# Designing a minibinder for a GreA/GreB family elongation factor

The target, a GreA/GreB family elongation factor from a Myxococcales bacterium: MDKRALYETLKGIVRRDLATAVAAAKATKEGATHEENKPENDKDTRAIEASYLAGAQGERVRELEQTLAVLEALPSRALPPDAPVGAGAVVRLSTGRDELVCLVALAGGGLKTTFEGAPIQVVSTKSPLGSALVGAHVDDEVEVELGKTTRTYTVLSIE

The starting binder, 84 residues long: QSSDDDDDFNEAAWQRAADLLIERAANGGNADDDDDDDDDDDDDDDDDDDRERAVREARERLQSDYNMYQYYLRAAEEAERARA

Co-folded model of the target and the binder:
């Protein structure tokens, strides 16, 4: 797999989402503080809605900034086949029925793309799956508790 | 430039990522890993101790991942030298 091209694809997605989130946060902040919205009253309702959007949008911006920085720090070299899973590993997993391809990273969990015809998702090392994967080797089975169920994944390959 | 292939580890990017991870840990603002709103209302009132613990844990994770990156880089360099 061309890991450099994968990282550039993911960074492109994150840069686009970051620009959108920044623009939205700026527009919400300007609307909340703009003086021409001085009608009668209902400032409380408008201020509450603007505060909620600015808070959630601001957190989204910081999350995307963190994700982008983490992606920029990832090594692009292929890993030896006997390397353990860690940040920067592309891991193919079997669920018994299907296969899952994950990029393990310090942040960015939930980021997804289709790369070279295959779906790939980023799995954070803080997530249940990511934390269970760190340190695993090819052919290991990892068990992940997801609420009341336990899922077992087999590591098919590490890149 | 050709140094991109030889410089697989970007120290500046690592430091920027580390700074952001530490800052978020210090602020307690990891919105995606804490879904309990009232767990932090116990009778312990030392925010400084909780912040210091969170920062220390983030540093330990960063150090562990840094060591793993260095291991990966050494393994790749050994594979390249074995071809020479």
């Amino acid at each position: 797999m061309d890991k450099r091209a994968l990282y550039e694809t993911l960074k492109g997605i994150v840069r686009r989402d970051l620009a959108t989130a920044v623009a939205a946060a700026k527009a919400t902040k300007e609307g909340a503080t703009h003086e021409e919205n001085k009608p009668e009253n209902d400032k409380d309702t408008r201020a509450i809605e603007a505060s909620y959007l600015a808070g959630a949008q601001g957190e989204r911006v910081r999350e995307l900034e963190q994700t982008l920085a983490v992606l920029e720090a990832l090594p692009s070299r292929a890993l030896p086949p006997d390397a353990p899973v860690g940040a920067g590993a592309v891991v193919r997993l079997s669920t018994g029925r299907d296969e899952l391809v994950c990029l393990v990273a310090l942040a960015g969990g939930g980021l997804k793309t289709t790369f070279e015809g295959a779906p790939i998702q980023v799995v954070s090392t803080k997530s249940p799956l990511g934390s269970a994967l760190v340190g695993a080797h090819v052919d290991d089975e990892v068990e992940v508790e997801l609420g009341k169920t336990t899922r077992t994944y087999t590591v098919l390959s590490i890149e | 430039q050709s140094s991109d292939d030889d410089d697989d580890f970007n120290e500046a990017a690592w430091q920027r990522a580390a700074d952001l991870l530490i800052e978020r840990a210090a602020n307690g603002g990891n919105a995606d890993d804490d879904d309990d709103d009232d767990d932090d209302d116990d009778d312990d009132d030392d925010d400084d101790d909780d912040r210091e613990r969170a920062v220390r844990e983030a540093r330990e994770r960063l150090q562990s991942d840094y060591n793993m990156y260095q291991y990966y880089l050494r393994a790749a360099e050994e594979a390249e030298r074995a071809r020479a």

The site covers a target helix from E59 to A73, the loop-rich stretch from L74 to A89, and patches around L106 and T125. All structures and effects on binding described here come from computational prediction, not measurement. The starting binder cannot be placed on the target with confidence.

## The binder's second helix and opening loop

The binder is changed by D6→P/R61→E/Y69→L/A76→L. What follows for predicted binding is enhancement, and this candidate becomes the current lead. On the binder's second helix, L69 lies against target L74 and P75, L76 against target R77, L79 and P80, and E61 against target K126. In the opening loop, binder P6 makes a backbone hydrogen bond to target S76. Leucine plausibly suits this proline-rich surface, but no single change can take the credit.

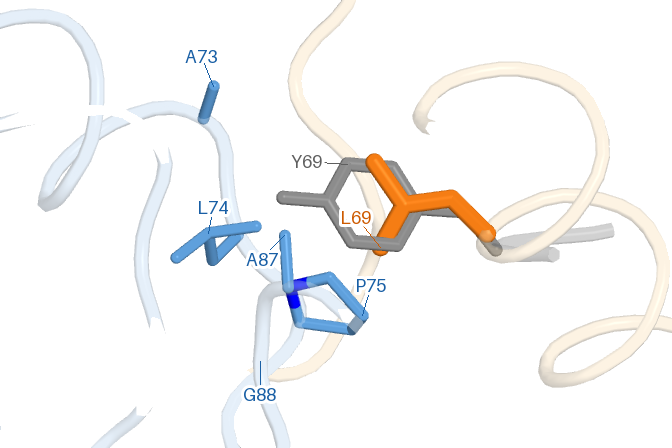
Y69→L near target L74, P75 and A87, with the old side chain gray, the new one orange and target residues blue. Throughout, dashed lines are the polar contacts of just the one model drawn; the discussion ignores those that don't recur across predictions.

E61→Q, applied to the current lead, yields a much tighter predicted binder and is carried forward. Glutamate only rested against target K126. Glutamine keeps that contact, packs against target L106, and hydrogen-bonds to T125 and the L106 backbone. Its amide can donate hydrogen bonds, which a charged carboxylate cannot, and this probably explains the gain. Elsewhere, binder F9, R24 and D65 gain packing, while P6 loses its bond.

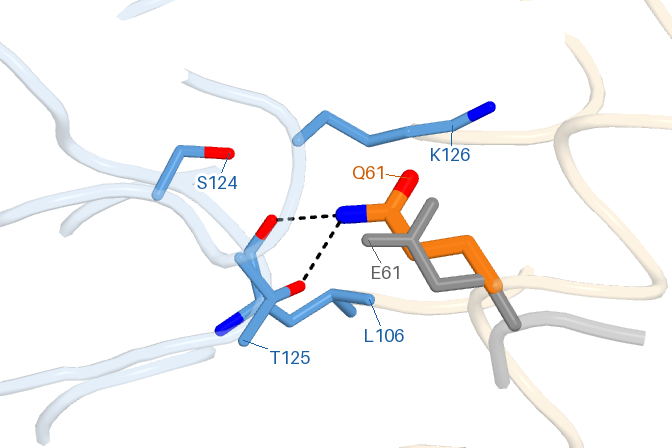
E61→Q beside target L106, T125 and K126.

The binder is altered by D4→P/D7→G/W14→F/Q61→R. Its modelled grip is thereby greatly loosened, and the current lead stands. Binder position 4 has no lasting contact either way, but G7 gives up a salt bridge to target R4 and hydrogen bonds to S76. On the first helix, F14 keeps target L106 but loses A73. Binder R61 retains only target K126, suggesting that a donor also needs the right length and shape.

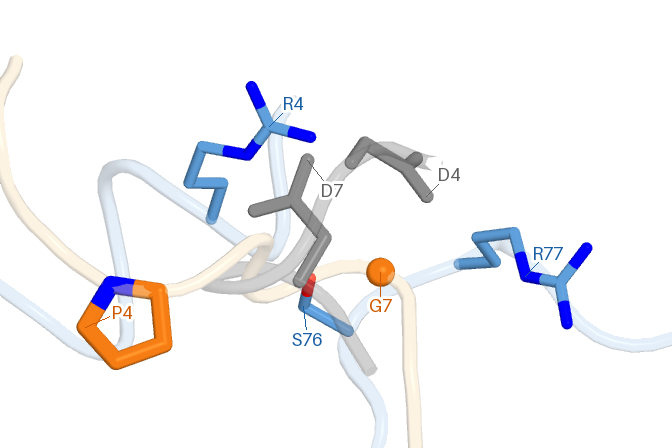
D7→G and D4→P, shown with target R4, S76 and R77.

Next comes F9→L/L20→V/M68→I/L69→K, predicted to be far looser than the current lead and set aside. Each new side chain touches less of the target: L9 loses A73, V20 loses E65, I68 loses P84 and K69 loses L74. Shorter reach and a charge on a nonpolar patch are both possible causes.

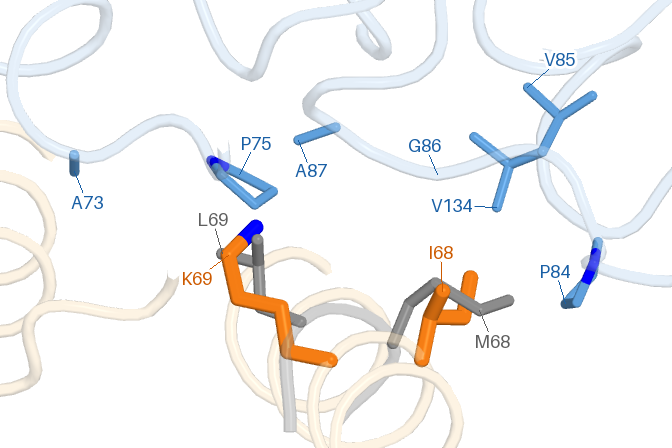
M68→I and L69→K near target P75, P84 and G86.

The binder is changed by F9→Y. Predicted binding is severely impaired, and the candidate is dropped. Phenylalanine, in the opening loop, packs against target A73 and P75, whereas tyrosine only grazes A73. The added hydroxyl may be hard to accommodate on this nonpolar surface. Binder Q61 also loses its bond to the target L106 backbone, so the disturbance spreads.

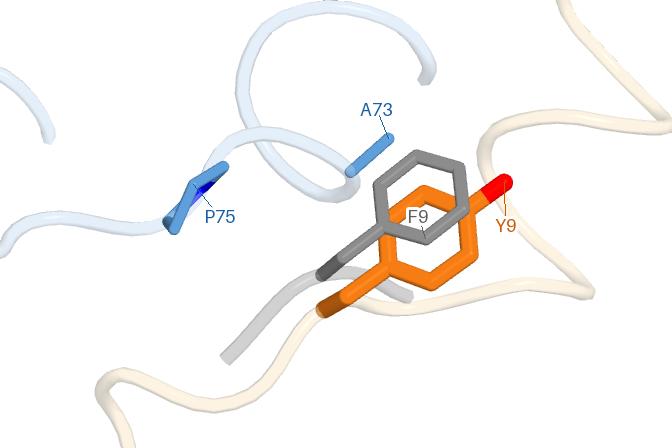
F9→Y beside target A73 and P75.

## The target's proline-rich loop and L106

E57→Y/L73→M/A75→V/E80→R, applied to the second helix, yields a looser predicted binder and is not kept. Binder M73 and V75 still touch target P75 and P80 respectively, and Y57 finds no steady partner. Binder E80 had a salt bridge with target R77, where R80 now brings two positive charges together. That repulsion is a likely contributor, though binder Q61 also loses its hydrogen bonds.

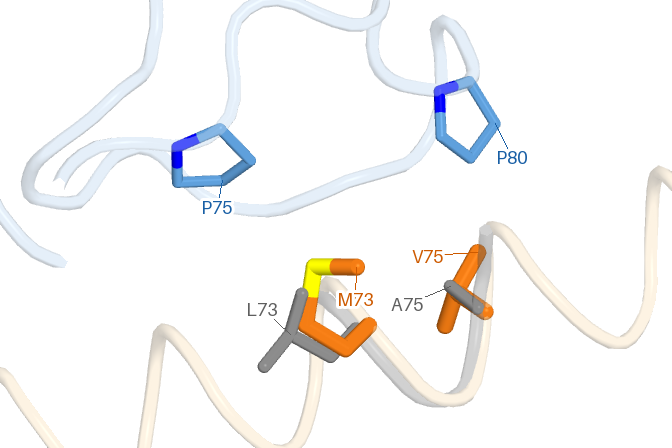
L73→M and A75→V near target P75 and P80.

The binder is altered by L21→I/L76→W. Its computed grip is thereby loosened, and the current lead stays. Binder I21 still meets target Q66 and L106. W76 spreads across target P75 and R77 to P80 and hydrogen-bonds to the A78 backbone. However, binder D7 and N10 lose backbone bonds to the target, and F9 leaves target A73. More contact in one place need not improve the whole interface.

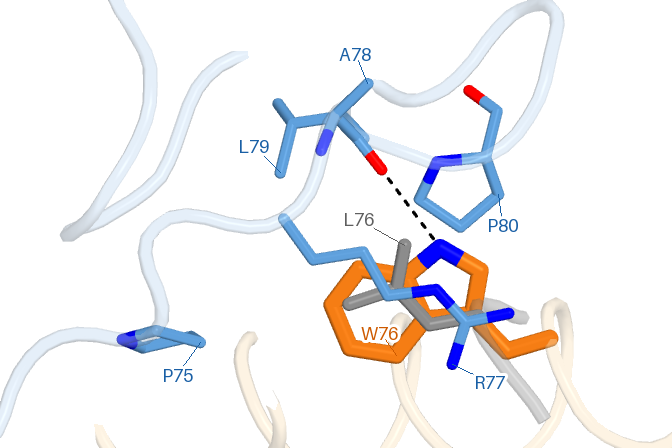
L76→W beside target P75, R77, A78, L79 and P80.

Next comes W14→F alone, predicted to be far looser than the current lead and discarded. Tryptophan spans target A73 and L106, while the smaller ring reaches only L106. Binder F9 also slips off target P75, and Q61 off target L106. The large indole seems to brace neighboring parts of the interface.

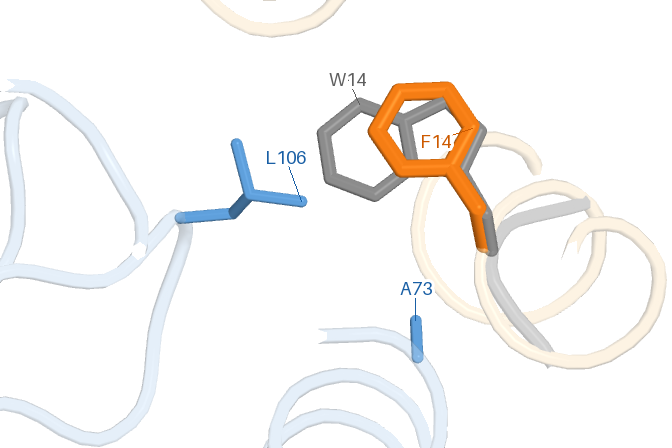
W14→F with target A73 and L106.

## The binder's loops and first helix

The binder is changed by G29→E/A79→E. What follows is an enhancement of predicted binding, and this candidate becomes the current lead. In the loop after the first helix, G29 had no steady contact. E29 forms a salt bridge with target R62, although it also lies near the like-charged E59. Binder E79 only brushes target P80. Binder R24 gains packing on target R62 but loses its salt bridge to E59, and binder D7 leaves target R4. The new charge pair is a plausible cause, but neither change is tested alone.

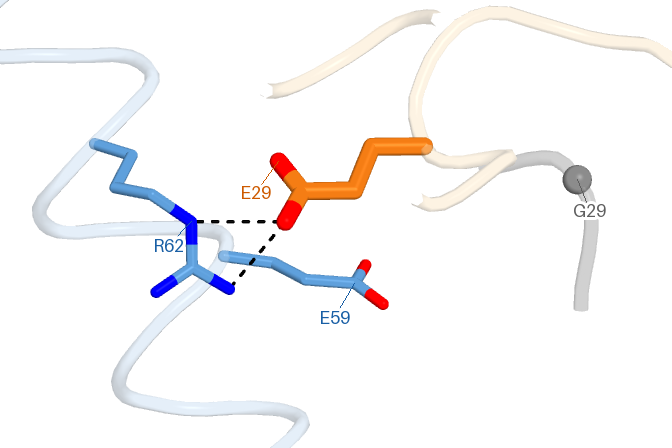
G29→E near target E59 and R62, with the old binder laid onto the new pose.

D7→G, applied to this lead, yields a binder predicted to be about equivalent, and is not adopted. Binder D7 now only skims the target loop around P75 and R77, so its side chain apparently has little to give up.

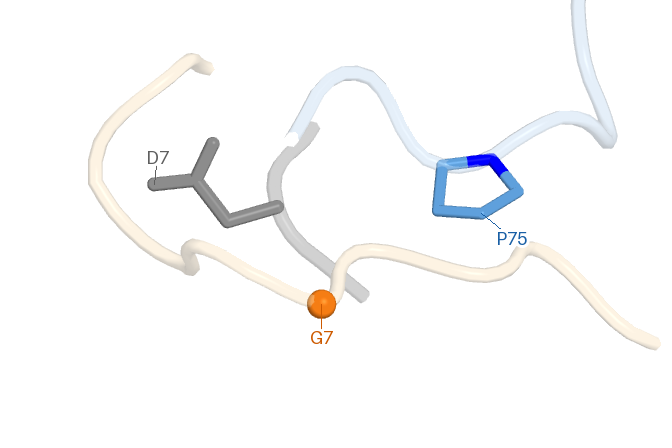
D7→G near target P75, with the old binder laid onto the new pose.

The binder is altered by L21→I. Its modelled grip is thereby greatly loosened, so leucine stays. Leucine touches target Q66 and L106, but here isoleucine keeps only Q66, and binder N10 and Q61 lose hydrogen bonds to the target backbone. Isoleucine did reach L106 in the earlier candidate, so reach alone is not the explanation. Its branching close to the backbone may instead disturb how the helix sits.

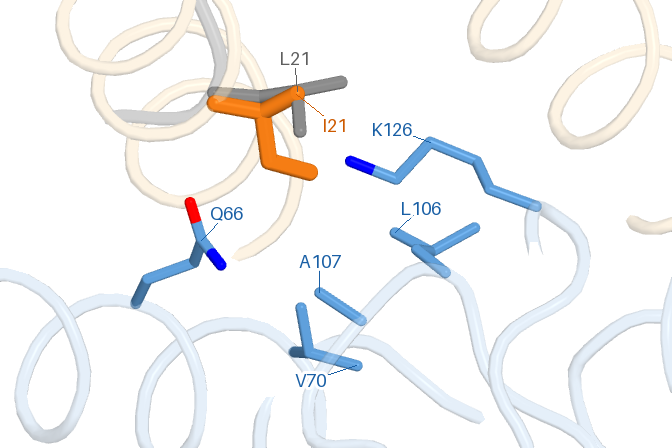
L21→I near target Q66, V70 and L106.

Next comes R16→L/E29→K/Y72→L/E80→D, predicted to be far looser than the current lead and not kept. Binder L16 forfeits a salt bridge with target E72, K29 pairs with target E59 instead of R62, and D80 keeps its bridge to target R77. On the second helix, Y72 packed against target L79, A83 and G86 and hydrogen-bonded to the P84 and G86 backbone. Leucine, with no hydroxyl, retains only A83. Any of these losses could matter.

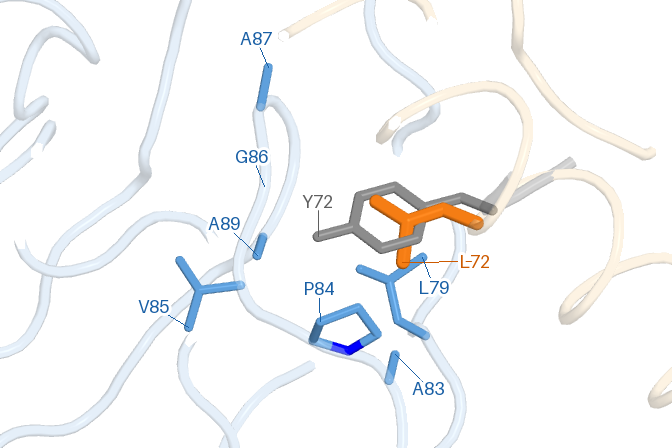
Y72→L near target L79, A83, P84 and G86.

The binder is changed by D33→N. No net effect on binding is predicted, and the current lead stays. Neither residue makes steady contact from this acidic loop, which probably explains why the charge matters little.

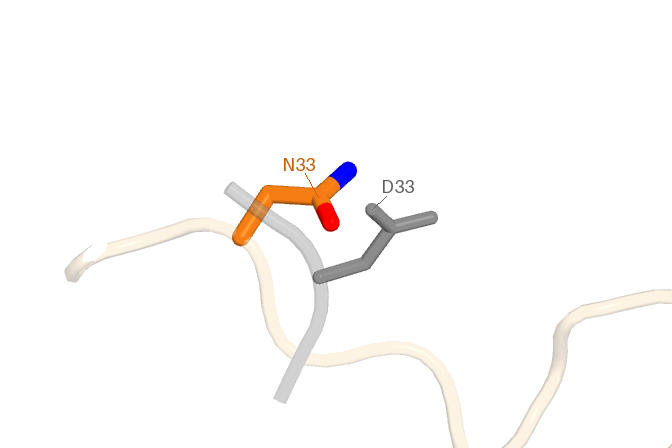
D33→N, with no target residue close enough to be drawn.

## The target surface around P84 and G86

A17→S/E29→Q/N30→H/Y72→M yields a much looser predicted binder, which is discarded. No reliable pose remains, so only the old contacts can be read. Binder A17 sat against target A69 and V70, a nonpolar spot that may disfavor serine, and N30 only grazed target K126. The changes also remove the charge of binder E29 and the hydroxyl of Y72.

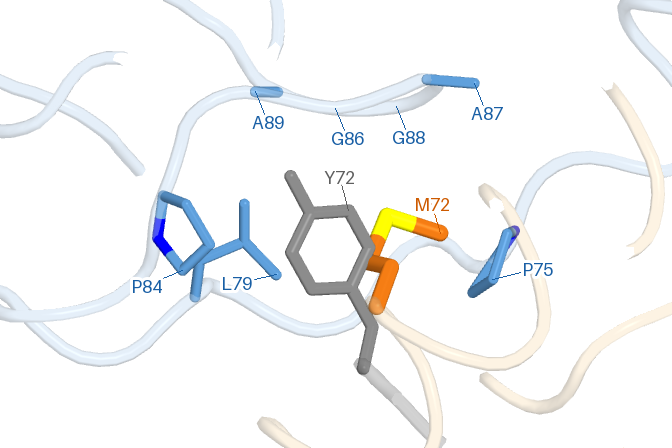
Y72→M, shown with target L79, P84 and G86.

The binder is altered by P6→V/D7→W/A17→M/Y72→V. Its predicted grip is thereby greatly loosened, and the current lead stands. Again the binder cannot be confidently placed. Binder P6 and D7 had little or no contact, so crowding by M17 and the loss of Y72 are the likelier causes, though neither is isolated.

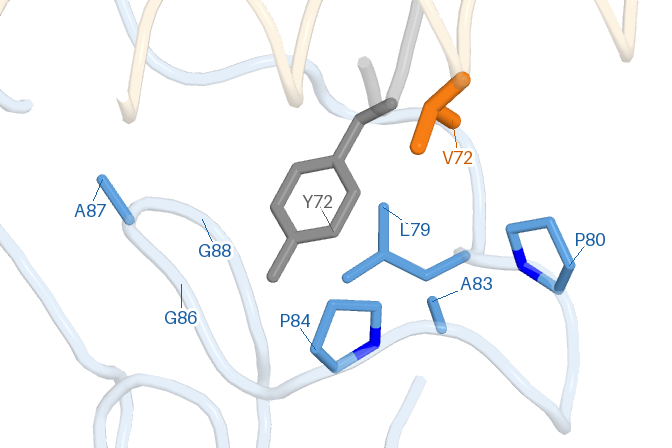
Y72→V, shown with target L79, A83, P84 and G86.

Next comes M68→L/L76→M, predicted to be far looser than the current lead and dropped. Binder L68 keeps target G86 but loses P84, as isoleucine did. M76 keeps leucine's partners and adds target P75, while binder D65 leaves target L106. Methionine's reach at position 68 may matter, but these modest shifts do not fully explain so large a decline.

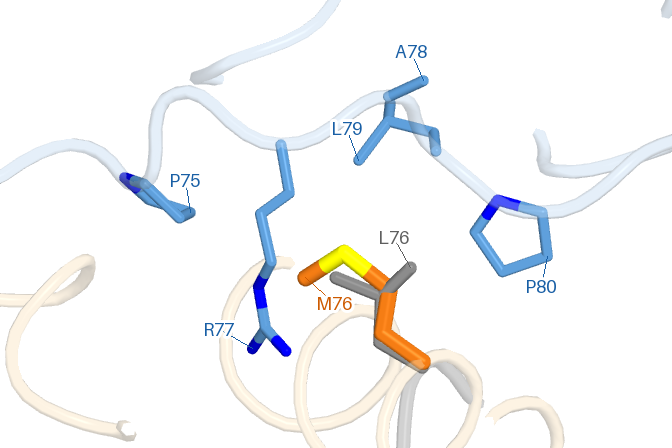
L76→M near target P75, R77, L79 and P80.

## What the target wants

The best design overall carries D6→P/G29→E/R61→Q/Y69→L/A76→L/A79→E. It has a confidently modelled interface and is predicted to bind far better than the start.

Its sequence: QSSDDPDDFNEAAWQRAADLLIERAANGENADDDDDDDDDDDDDDDDDDDRERAVREAREQLQSDYNMLQYYLRALEEEERARA

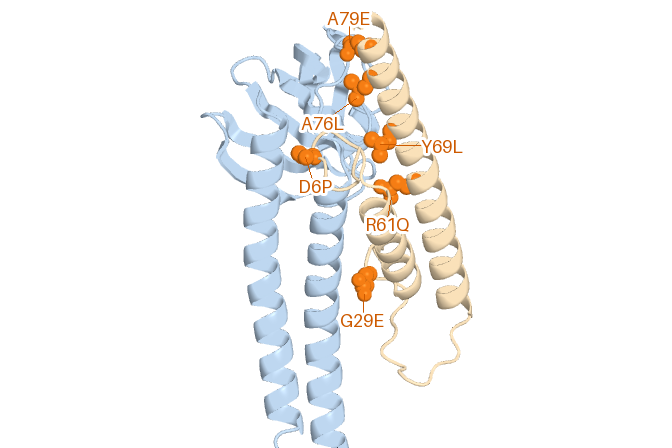
The whole final complex, with the target pale blue, the binder pale orange and side chains that differ from the start as orange spheres.

The predictions favor closely fitted nonpolar packing supported by well-placed polar groups. Single changes give the clearest evidence. Binder position 61 needs glutamine to bond with target T125 and the L106 backbone. Binder F9 covers target A73 and P75, W14 spans A73 and L106, and L21 meets Q66 and L106. Even the similar tyrosine, phenylalanine and isoleucine, respectively, are strongly disfavored at those three positions.

Grouped changes give softer support for the rest. The predictions favor binder L69 and L76 on the target's proline-rich loop, M68 and Y72 at target P84 and G86, and small A17 against target A69 and V70. They also favor complementary charges: binder R16 with target E72, E29 with target R62, and E80 with target R77. Binder positions 7 and 33 tolerate the replacements tested singly.

The things to avoid are a positive charge facing target R77, polar groups on the nonpolar patches, and changes that pull binder Q61 away from the target backbone.